# Substitutions in a minibinder for a bacterial zinc-ribbon protein

The starting design is a 73-residue helical minibinder that lays its third and fourth helices across the strands of a bacterial zinc-ribbon domain-containing protein. All structures and binding outcomes here are computed, not measured in experiments.

Target sequence: MKPCRECQAQISEQALTCPQCGAPYPARTSWDGWGFEYKSSLMIAGLPLVHIAFKYRPNRRPVLAKGVIAIGQFGYGVICISQVGVGLISLSQFTLAGFALAQFAVAYSLVAQFGIYWAEGRGQWVFKFAELLGF

Starting binder: MDKEFILNILLKFIGDDEEAKKLKKKLKKEAEKEDDAQELAAIVIDALKDKDKKSPGKPIIAVIIVQIAFIFQ

Here is the predicted structure of the unmutated complex.
Amino acid sequence: MKPCRECQAQISEQALTCPQCGAPYPARTSWDGWGFEYKSSLMIAGLPLVHIAFKYRPNRRPVLAKGVIAIGQFGYGVICISQVGVGLISLSQFTLAGFALAQFAVAYSLVAQFGIYWAEGRGQWVFKFAELLGF
Amino acid sequence: MDKEFILNILLKFIGDDEEAKKLKKKLKKEAEKEDDAQELAAIVIDALKDKDKKSPGKPIIAVIIVQIAFIFQ
């Protein structure tokens, strides 16, 4: 048994939530959100080489993964694996990229279910940007 | 994505000792309260990170697997 970090109620060391005040992980000395984050120490042009962020802050906002290799719910980088991503090479559910493998993409080239492309596109509902303008 | 599918994948990382069984039970109860599969995945990954601090690679692998699962749902 340990005191809750927020209300000092006696709680289990393994409690996920304080039964008295609702604090998440009340036995921890600090807690800043649910999930996991890894950021490599090597920096290139102000970006970490690898940034993995699958984490929600206490206000339920997701942490953005920014890096040369960005992995997470939201990604920004050169190589991106995400739900919503912006990158040069992206494997995401929704993405804006140079080369995309996605369900929904806007990209220079893509493989997607739905997308808009400039050079080459393959998929179920993919449209070349120039043809959409219909001049 | 079905939160039950995500929960089943992630609980396999926790192990089978008595402490792990207790943690899995608490997480299954927490899953009943949480409607969003992505937020549930974050809760479970946080618990995995806390339980097995000697295996820092497990949370990384879990994130990658969950991320791929959400992409192809």

The binder's Ala42, Ile45, Ile60 and Val63 cover a hydrophobic surface formed by the target's Trp34, Phe36, Ile52, Phe54 and Tyr56. Nearby, acidic binder side chains pair with the target's Arg28 and Arg60. Each candidate modifies the best design so far, called the parent sequence. Residues belong to the binder unless assigned to the target.

## Isoleucine in place of both Asp46 and Val63

Asp46, on helix 3, forms a salt bridge with target Arg28 and a hydrogen bond to the backbone of target Gly35. Val63, on helix 4, sits against target Phe36, Ile52 and Phe54. Once both isoleucines are introduced, the predicted interaction weakens. No reliable pose emerges, and the two effects cannot be separated.

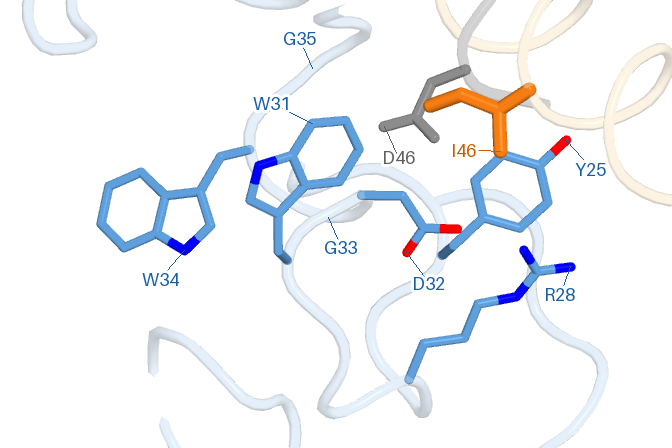
Isoleucine (orange) in place of Asp46 (gray), with target residues including Tyr25, Arg28 and Gly35 in blue. Throughout, dashed lines are the polar contacts of just the one model drawn; the text goes by what most predictions agree on, which may be fewer bonds.

## Valine in place of Asp46

This time only Asp46 changes, a residue that also rests on target Tyr25 and Trp34. Carrying valine, the binder is predicted to bind less well than the parent sequence. Its placement is uncertain, but valine's side chain can form neither a salt bridge nor a hydrogen bond, which probably accounts for the loss.

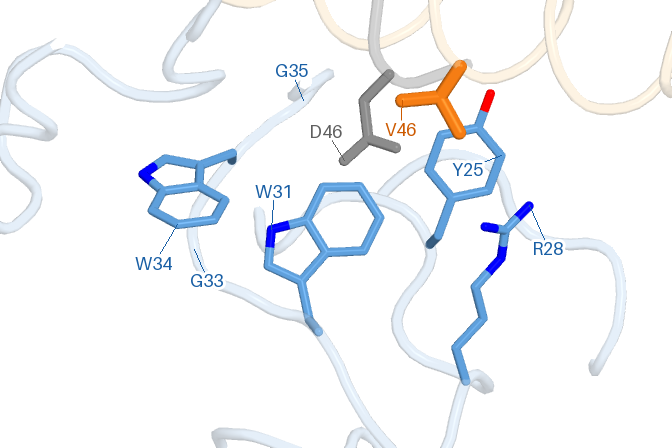
Valine in place of Asp46, near target Arg28, Trp34 and Gly35.

## Arginine in place of Leu27

Leu27, on helix 2, meets Leu16 in a target loop. The binder is altered by putting arginine there. Its modelled grip is thereby greatly loosened, with no dependable pose. A charged group likely suits this greasy contact poorly.

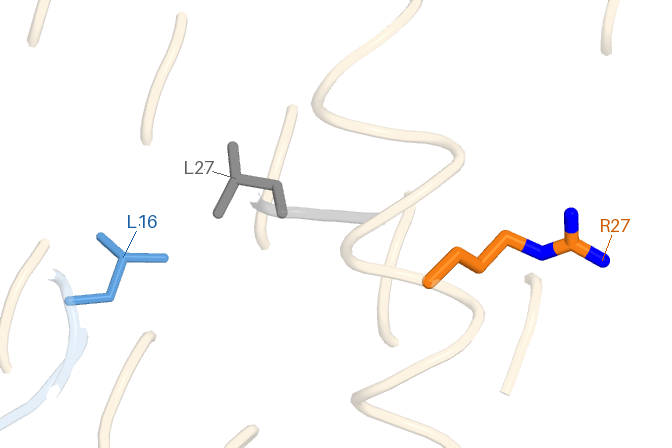
Arginine in place of Leu27, overlaid on the parent pose beside target Leu16.

## Leucine in place of Gln67

Gln67, on helix 4, hydrogen-bonds to the backbone of target Gly72. Per the model, leucine here probably lowers affinity sharply. The complex cannot be placed with confidence, but leucine may leave that backbone without a polar partner.

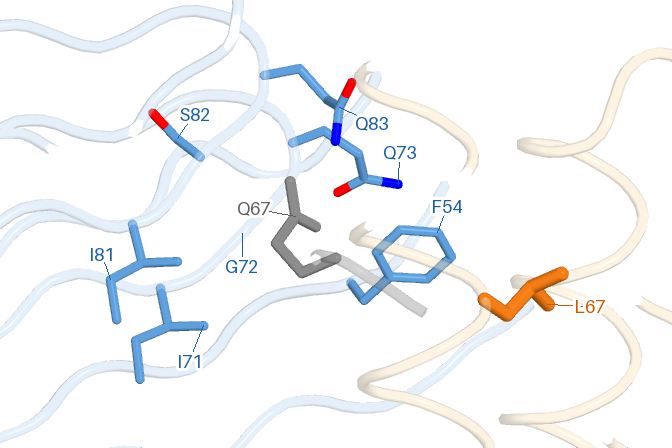
Leucine in place of Gln67, overlaid on the parent pose near target Phe54, Gly72 and Gln83.

## Aspartate in place of Glu39

Glu39, on helix 3, lies against target Tyr56 and pairs with target Arg60. The aspartate candidate is predicted to be a looser binder than the parent sequence. The salt bridge survives but the tyrosine contact goes, suggesting that glutamate's extra methylene provides useful packing.

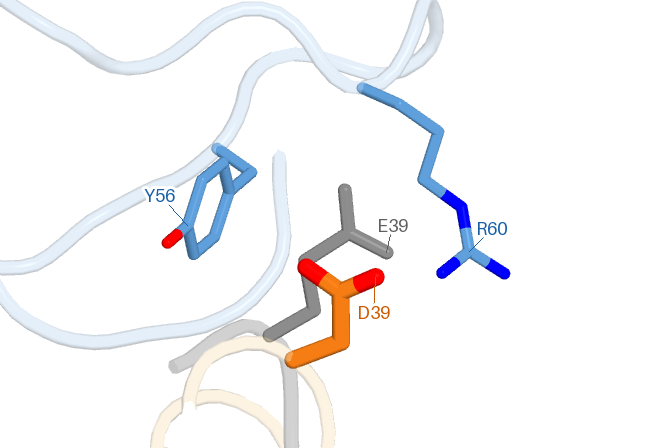
Aspartate in place of Glu39, with target Tyr56 and Arg60.

## Serine in place of Ile61, tyrosine in place of Phe70

On helix 4, Ile61 has no consistent target contact, while Phe70 touches target Phe54 and Gln83. Once serine and tyrosine are introduced, the computed interaction weakens greatly, leaving no trustworthy pose. Serine might destabilize the helix, or tyrosine's hydroxyl might fit badly.

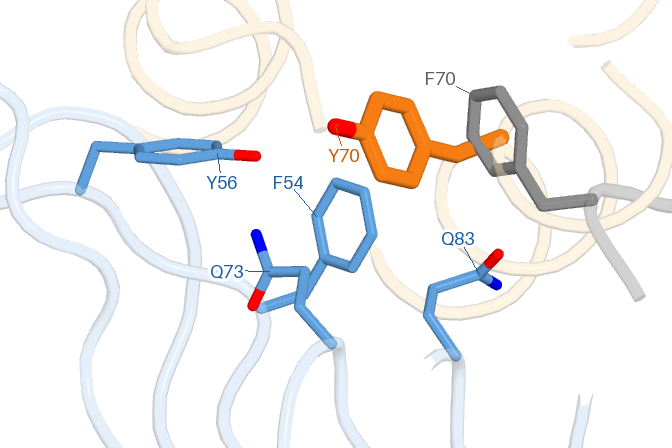
Tyrosine in place of Phe70, overlaid on the parent pose near target Phe54 and Gln83.

## Glutamine in place of Glu34, glutamate in place of Ile60

Glu34 reaches target Arg60 from a loop, and Ile60, on helix 4, covers target Phe36 and Ile52. Carrying both substitutions, the binder is severely impaired in predicted binding. The geometry is unresolved, but losing a salt bridge and putting charge on a hydrophobic patch are both plausible costs.

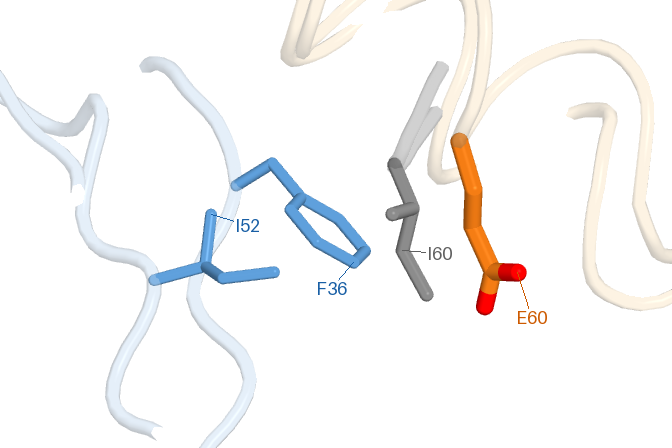
Glutamate in place of Ile60, overlaid on the parent pose against target Phe36 and Ile52.

## Glutamine in place of Lys49, glutamate in place of Gln67

Lys49, on helix 3, bonds to the backbone of target Gly35 but lies near the like-charged target Arg28. Gln67 bonds to target Gly72. The binder is altered at both positions, and its predicted grip tightens.

Gln49 keeps the backbone bond without the positive charge. Glu67 rests on target Phe54 and Gly72 and hydrogen-bonds to the target's Gln83 and Gln73 backbone. Reduced repulsion, the new bonds or both could be responsible. This candidate becomes the parent sequence.

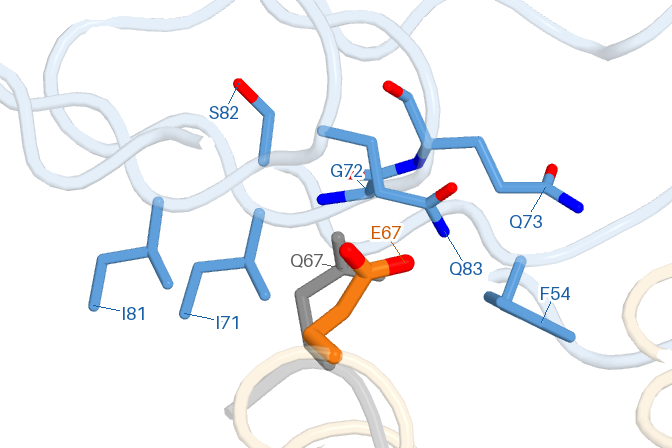
Glutamate in place of Gln67, among target Phe54, Gly72, Gln73 and Gln83.

## Glutamine in place of Glu30, proline in place of Glu67

Glu30, on helix 2, only grazes target Leu16 and Thr17, whereas Glu67 holds the bonds just described. Per the model, this pair probably lowers affinity steeply. No clear pose results. Proline is the likelier culprit, since it disrupts helices and lacks a polar side chain, though this candidate does not isolate it.

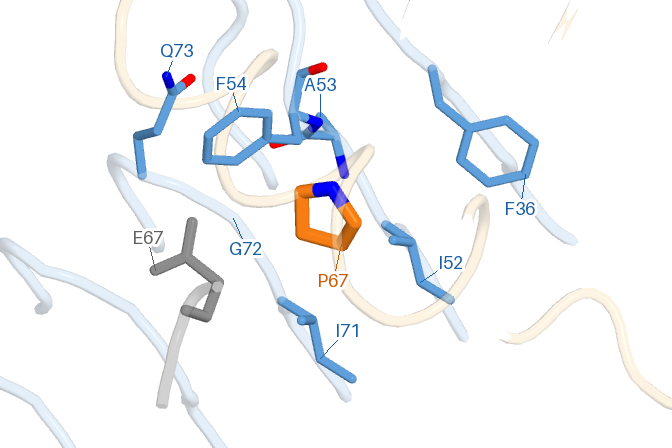
Proline in place of Glu67, overlaid on the parent pose near target Phe54, Gly72 and Gln73.

## Tryptophan in place of Pro56

Pro56 sits in a loop, just brushing target Phe36. The tryptophan candidate is expected to bind about as well as the parent sequence, which is retained. The large ring also makes only glancing contact, so its bulk apparently adds little.

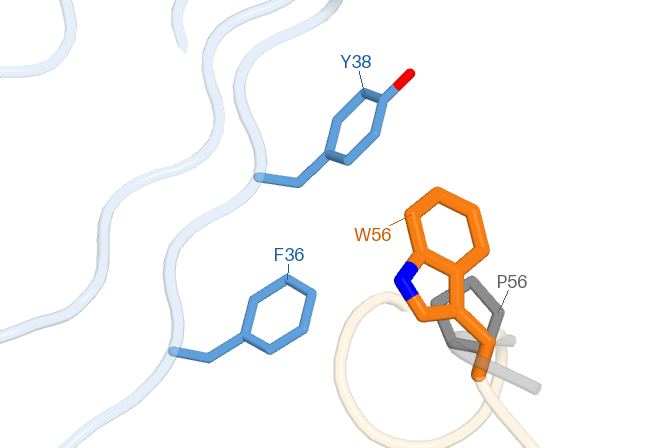
Tryptophan in place of Pro56, near target Phe36 and Tyr38.

## Tyrosine in place of Gln73

The binder's last residue, Gln73, lightly touches target Gln93 and Gln103. Once tyrosine is introduced, the modelled interaction weakens. The ring finds no lasting partner, while Lys26 loses target Leu16 and Asp46 loses a bond to target Trp31. The local contacts do not explain these distant losses.

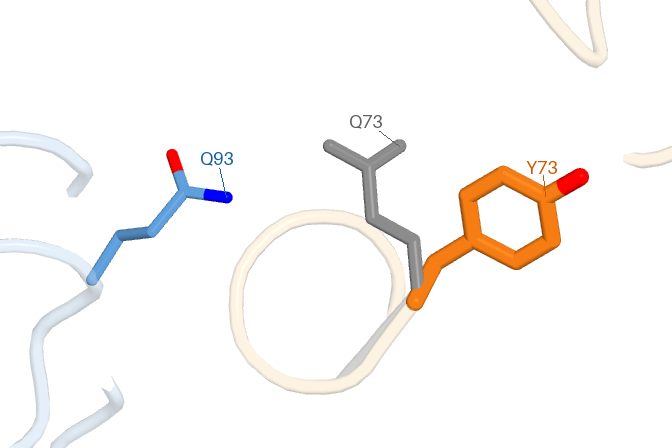
Tyrosine in place of the binder's Gln73, beside target Gln93.

## Isoleucine in place of Lys26, tyrosine in place of Gln38

Lys26, on helix 2, bonds to the target's Gln14 backbone and touches its Leu16. Gln38, on helix 3, touches target Tyr56 and bonds to target Gln83. Carrying both substitutions, the binder falls behind the parent sequence in predicted binding.

Ile26 lies against target Gln14 and Leu16, and Tyr38 against target Phe54, Tyr56, Gln73 and Gln83, but neither keeps its hydrogen bond. Glu34's salt bridge and Ala42's backbone bond to target Gly35 also disappear. Added packing seemingly fails to repay the lost polar contacts.

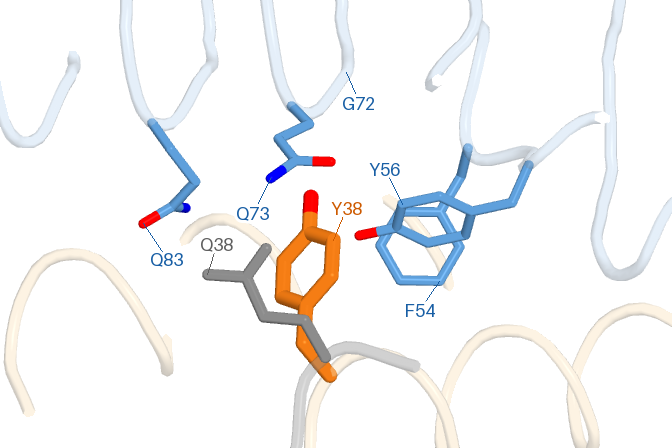
Tyrosine in place of Gln38, among target Phe54, Tyr56, Gln73 and Gln83.

## Leucine in place of both Asp50 and Ile68

Asp50, on helix 3, forms a salt bridge with target Arg28, while Ile68, on helix 4, has no regular target partner. The binder receives leucine at both sites. Its computed grip is thereby tightened.

Leu50 settles on target Tyr25 and Leu68 skims target Leu91, although Lys26 loses its backbone bond. Covering the aromatic ring may be worth more than the salt bridge, particularly as Asp46 already pairs with that arginine, but neither leucine is tested alone. Both are carried forward.

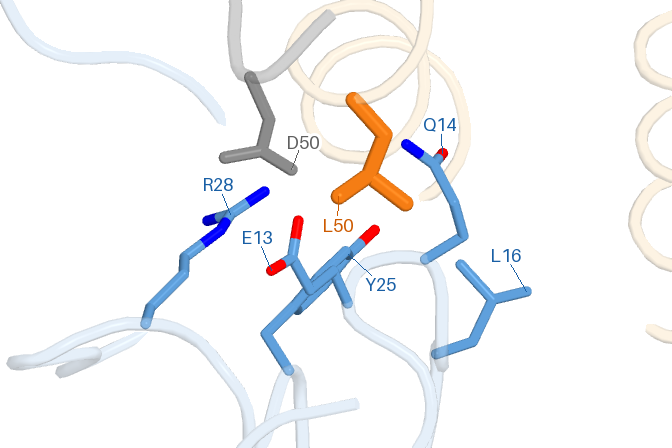
Leucine in place of Asp50, near target Gln14, Tyr25 and Arg28.

## Isoleucine in place of Val66

Val66, on helix 4, contacts target Phe54. Per the model, isoleucine probably leaves affinity about the same. It meets the same ring, suggesting the extra carbon is simply tolerated, and Glu67 gains a bond to the target's Gln83 backbone without evident benefit. The parent sequence keeps valine.

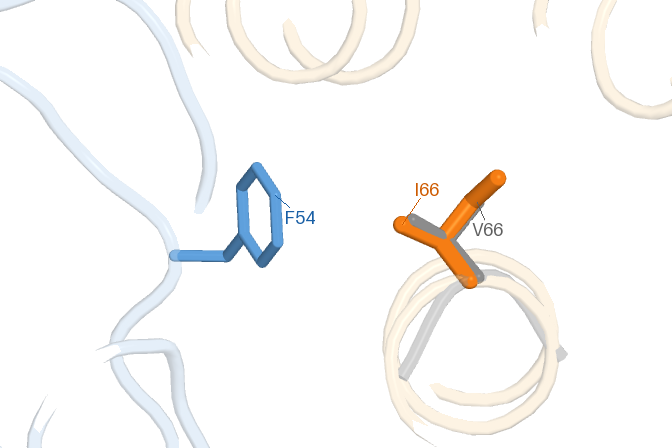
Isoleucine in place of Val66, against target Phe54.

## Alanine in place of Glu39, tryptophan in place of Ala47

On helix 3, Glu39 engages target Tyr56 and Arg60, and Ala47's backbone bonds to target Tyr25. This candidate is predicted to bind far more loosely than the parent sequence. Ala39 hardly reaches the old partners. Trp47 lies on target Leu16 and Tyr25, while Leu23, Lys26 and Leu50 lose their contacts there. Both crowding and the missing salt bridge may contribute.

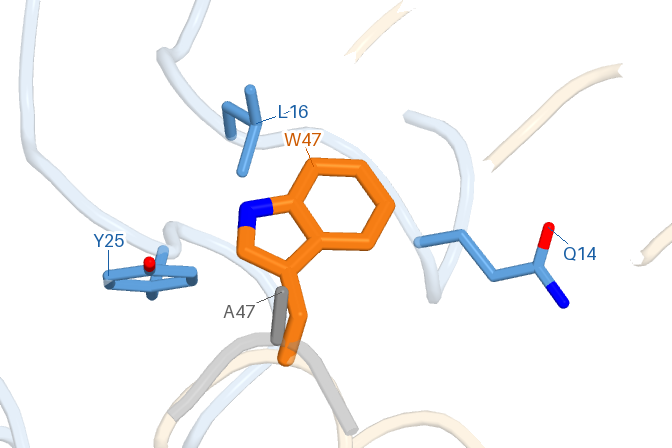
Tryptophan in place of Ala47, near target Gln14, Leu16 and Tyr25.

## Aspartate in place of Gln49, tyrosine in place of Glu67

Gln49 bonds to the target's Gly35 backbone, and Glu67 to target Gln83. Once aspartate and tyrosine are introduced, the predicted interaction weakens dramatically, with no convincing pose. Aspartate may be unable to keep the backbone bond, and tyrosine may be too bulky beside target Gly72.

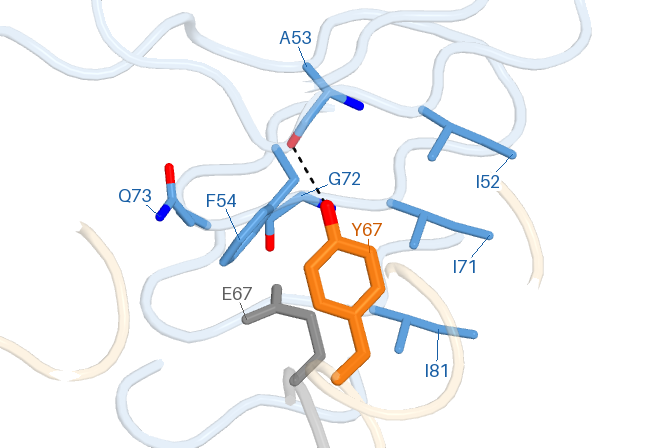
Tyrosine in place of Glu67, near target Phe54, Gly72 and Gln73.

## Asparagine in place of Gln38

In the current parent sequence, Gln38 bonds to target Tyr56 and touches target Gln83. Carrying asparagine, the binder is greatly improved in predicted binding.

Asn38 nestles against target Phe54, Tyr56 and Gln73 and hydrogen-bonds to target Gln83. Glu67 gains packing and a backbone bond with that same Gln83, and Ala42 gains contact with target Trp34. The shorter amide plausibly lets the helices seat more closely while still hydrogen-bonding. Asparagine is kept.

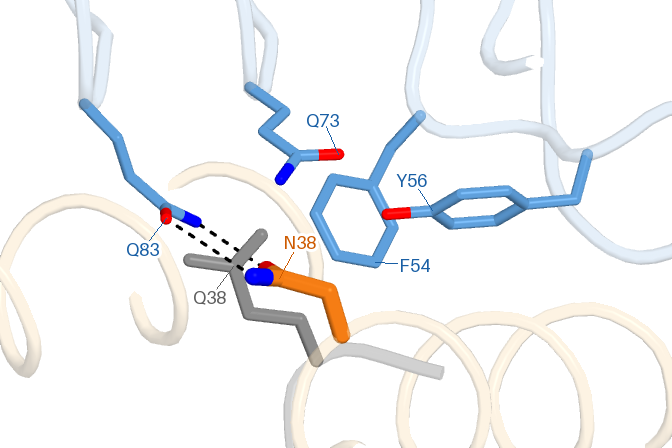
Asparagine in place of Gln38, among target Phe54, Tyr56, Gln73 and Gln83.

## Proline in place of Glu67

Glu67 now bonds to the backbones of target Gln73 and Gln83, and to the latter's side chain. The binder is altered by proline alone, and its modelled grip loosens drastically. Pro67 touches only target Ser82, and Asn38, Ile60 and Phe72 lose packing too. Missing hydrogen bonds and a strained helix are the likely causes.

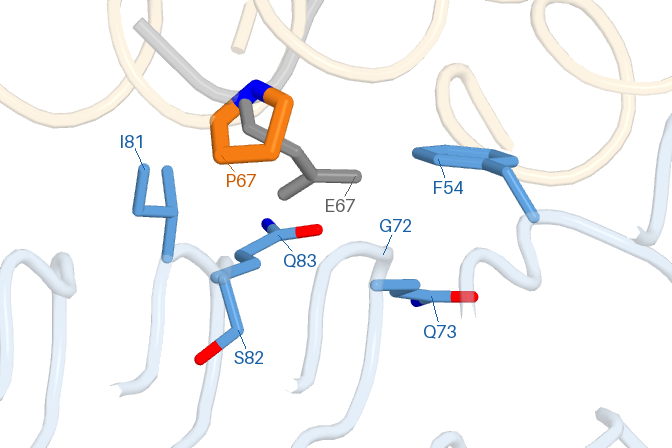
Proline in place of Glu67, near target Gly72, Ser82 and Gln83.

## The resulting design

The best design carries asparagine in place of Gln38, glutamine in place of Lys49, glutamate in place of Gln67, and leucine in place of both Asp50 and Ile68. It is predicted to bind far better than the starting design, with a confidently modelled interface.

Final binder: MDKEFILNILLKFIGDDEEAKKLKKKLKKEAEKEDDANELAAIVIDALQLKDKKSPGKPIIAVIIVELAFIFQ

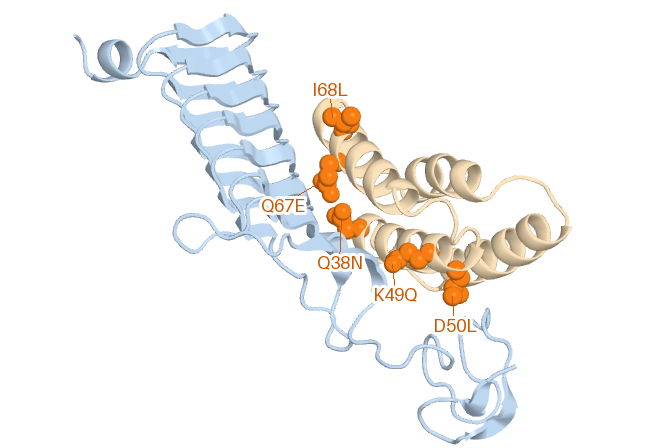
The final complex, with the target pale blue, the binder pale orange and side chains that differ from the start as orange spheres.

## What this target wants from a binder

The predictions favor a hydrophobic face with well-fitted polar anchors. Ala42, Ile45, Ile60, Val63 and Val66 cover the target's aromatic-rich strands. Around them, the preferred anchors are a short amide at 38 and glutamate at 67 for the target's Gln73 and Gln83, glutamate at 39 for its Tyr56 and Arg60, and aspartate at 46 for its Arg28 and Gly35. Neutral glutamine at 49 and leucine at 50 also appear favorable, though these gains, like that of Glu67, come only from paired substitutions.

The predictions argue against nonpolar replacements at 46 or 67, proline at 67, arginine at 27, a shorter side chain at 39 and tyrosine at 73. Paired substitutions also cast doubt on charge at 60 and large rings at 38, 47 or 67. Extra bulk at 56 or 66 brings no expected gain.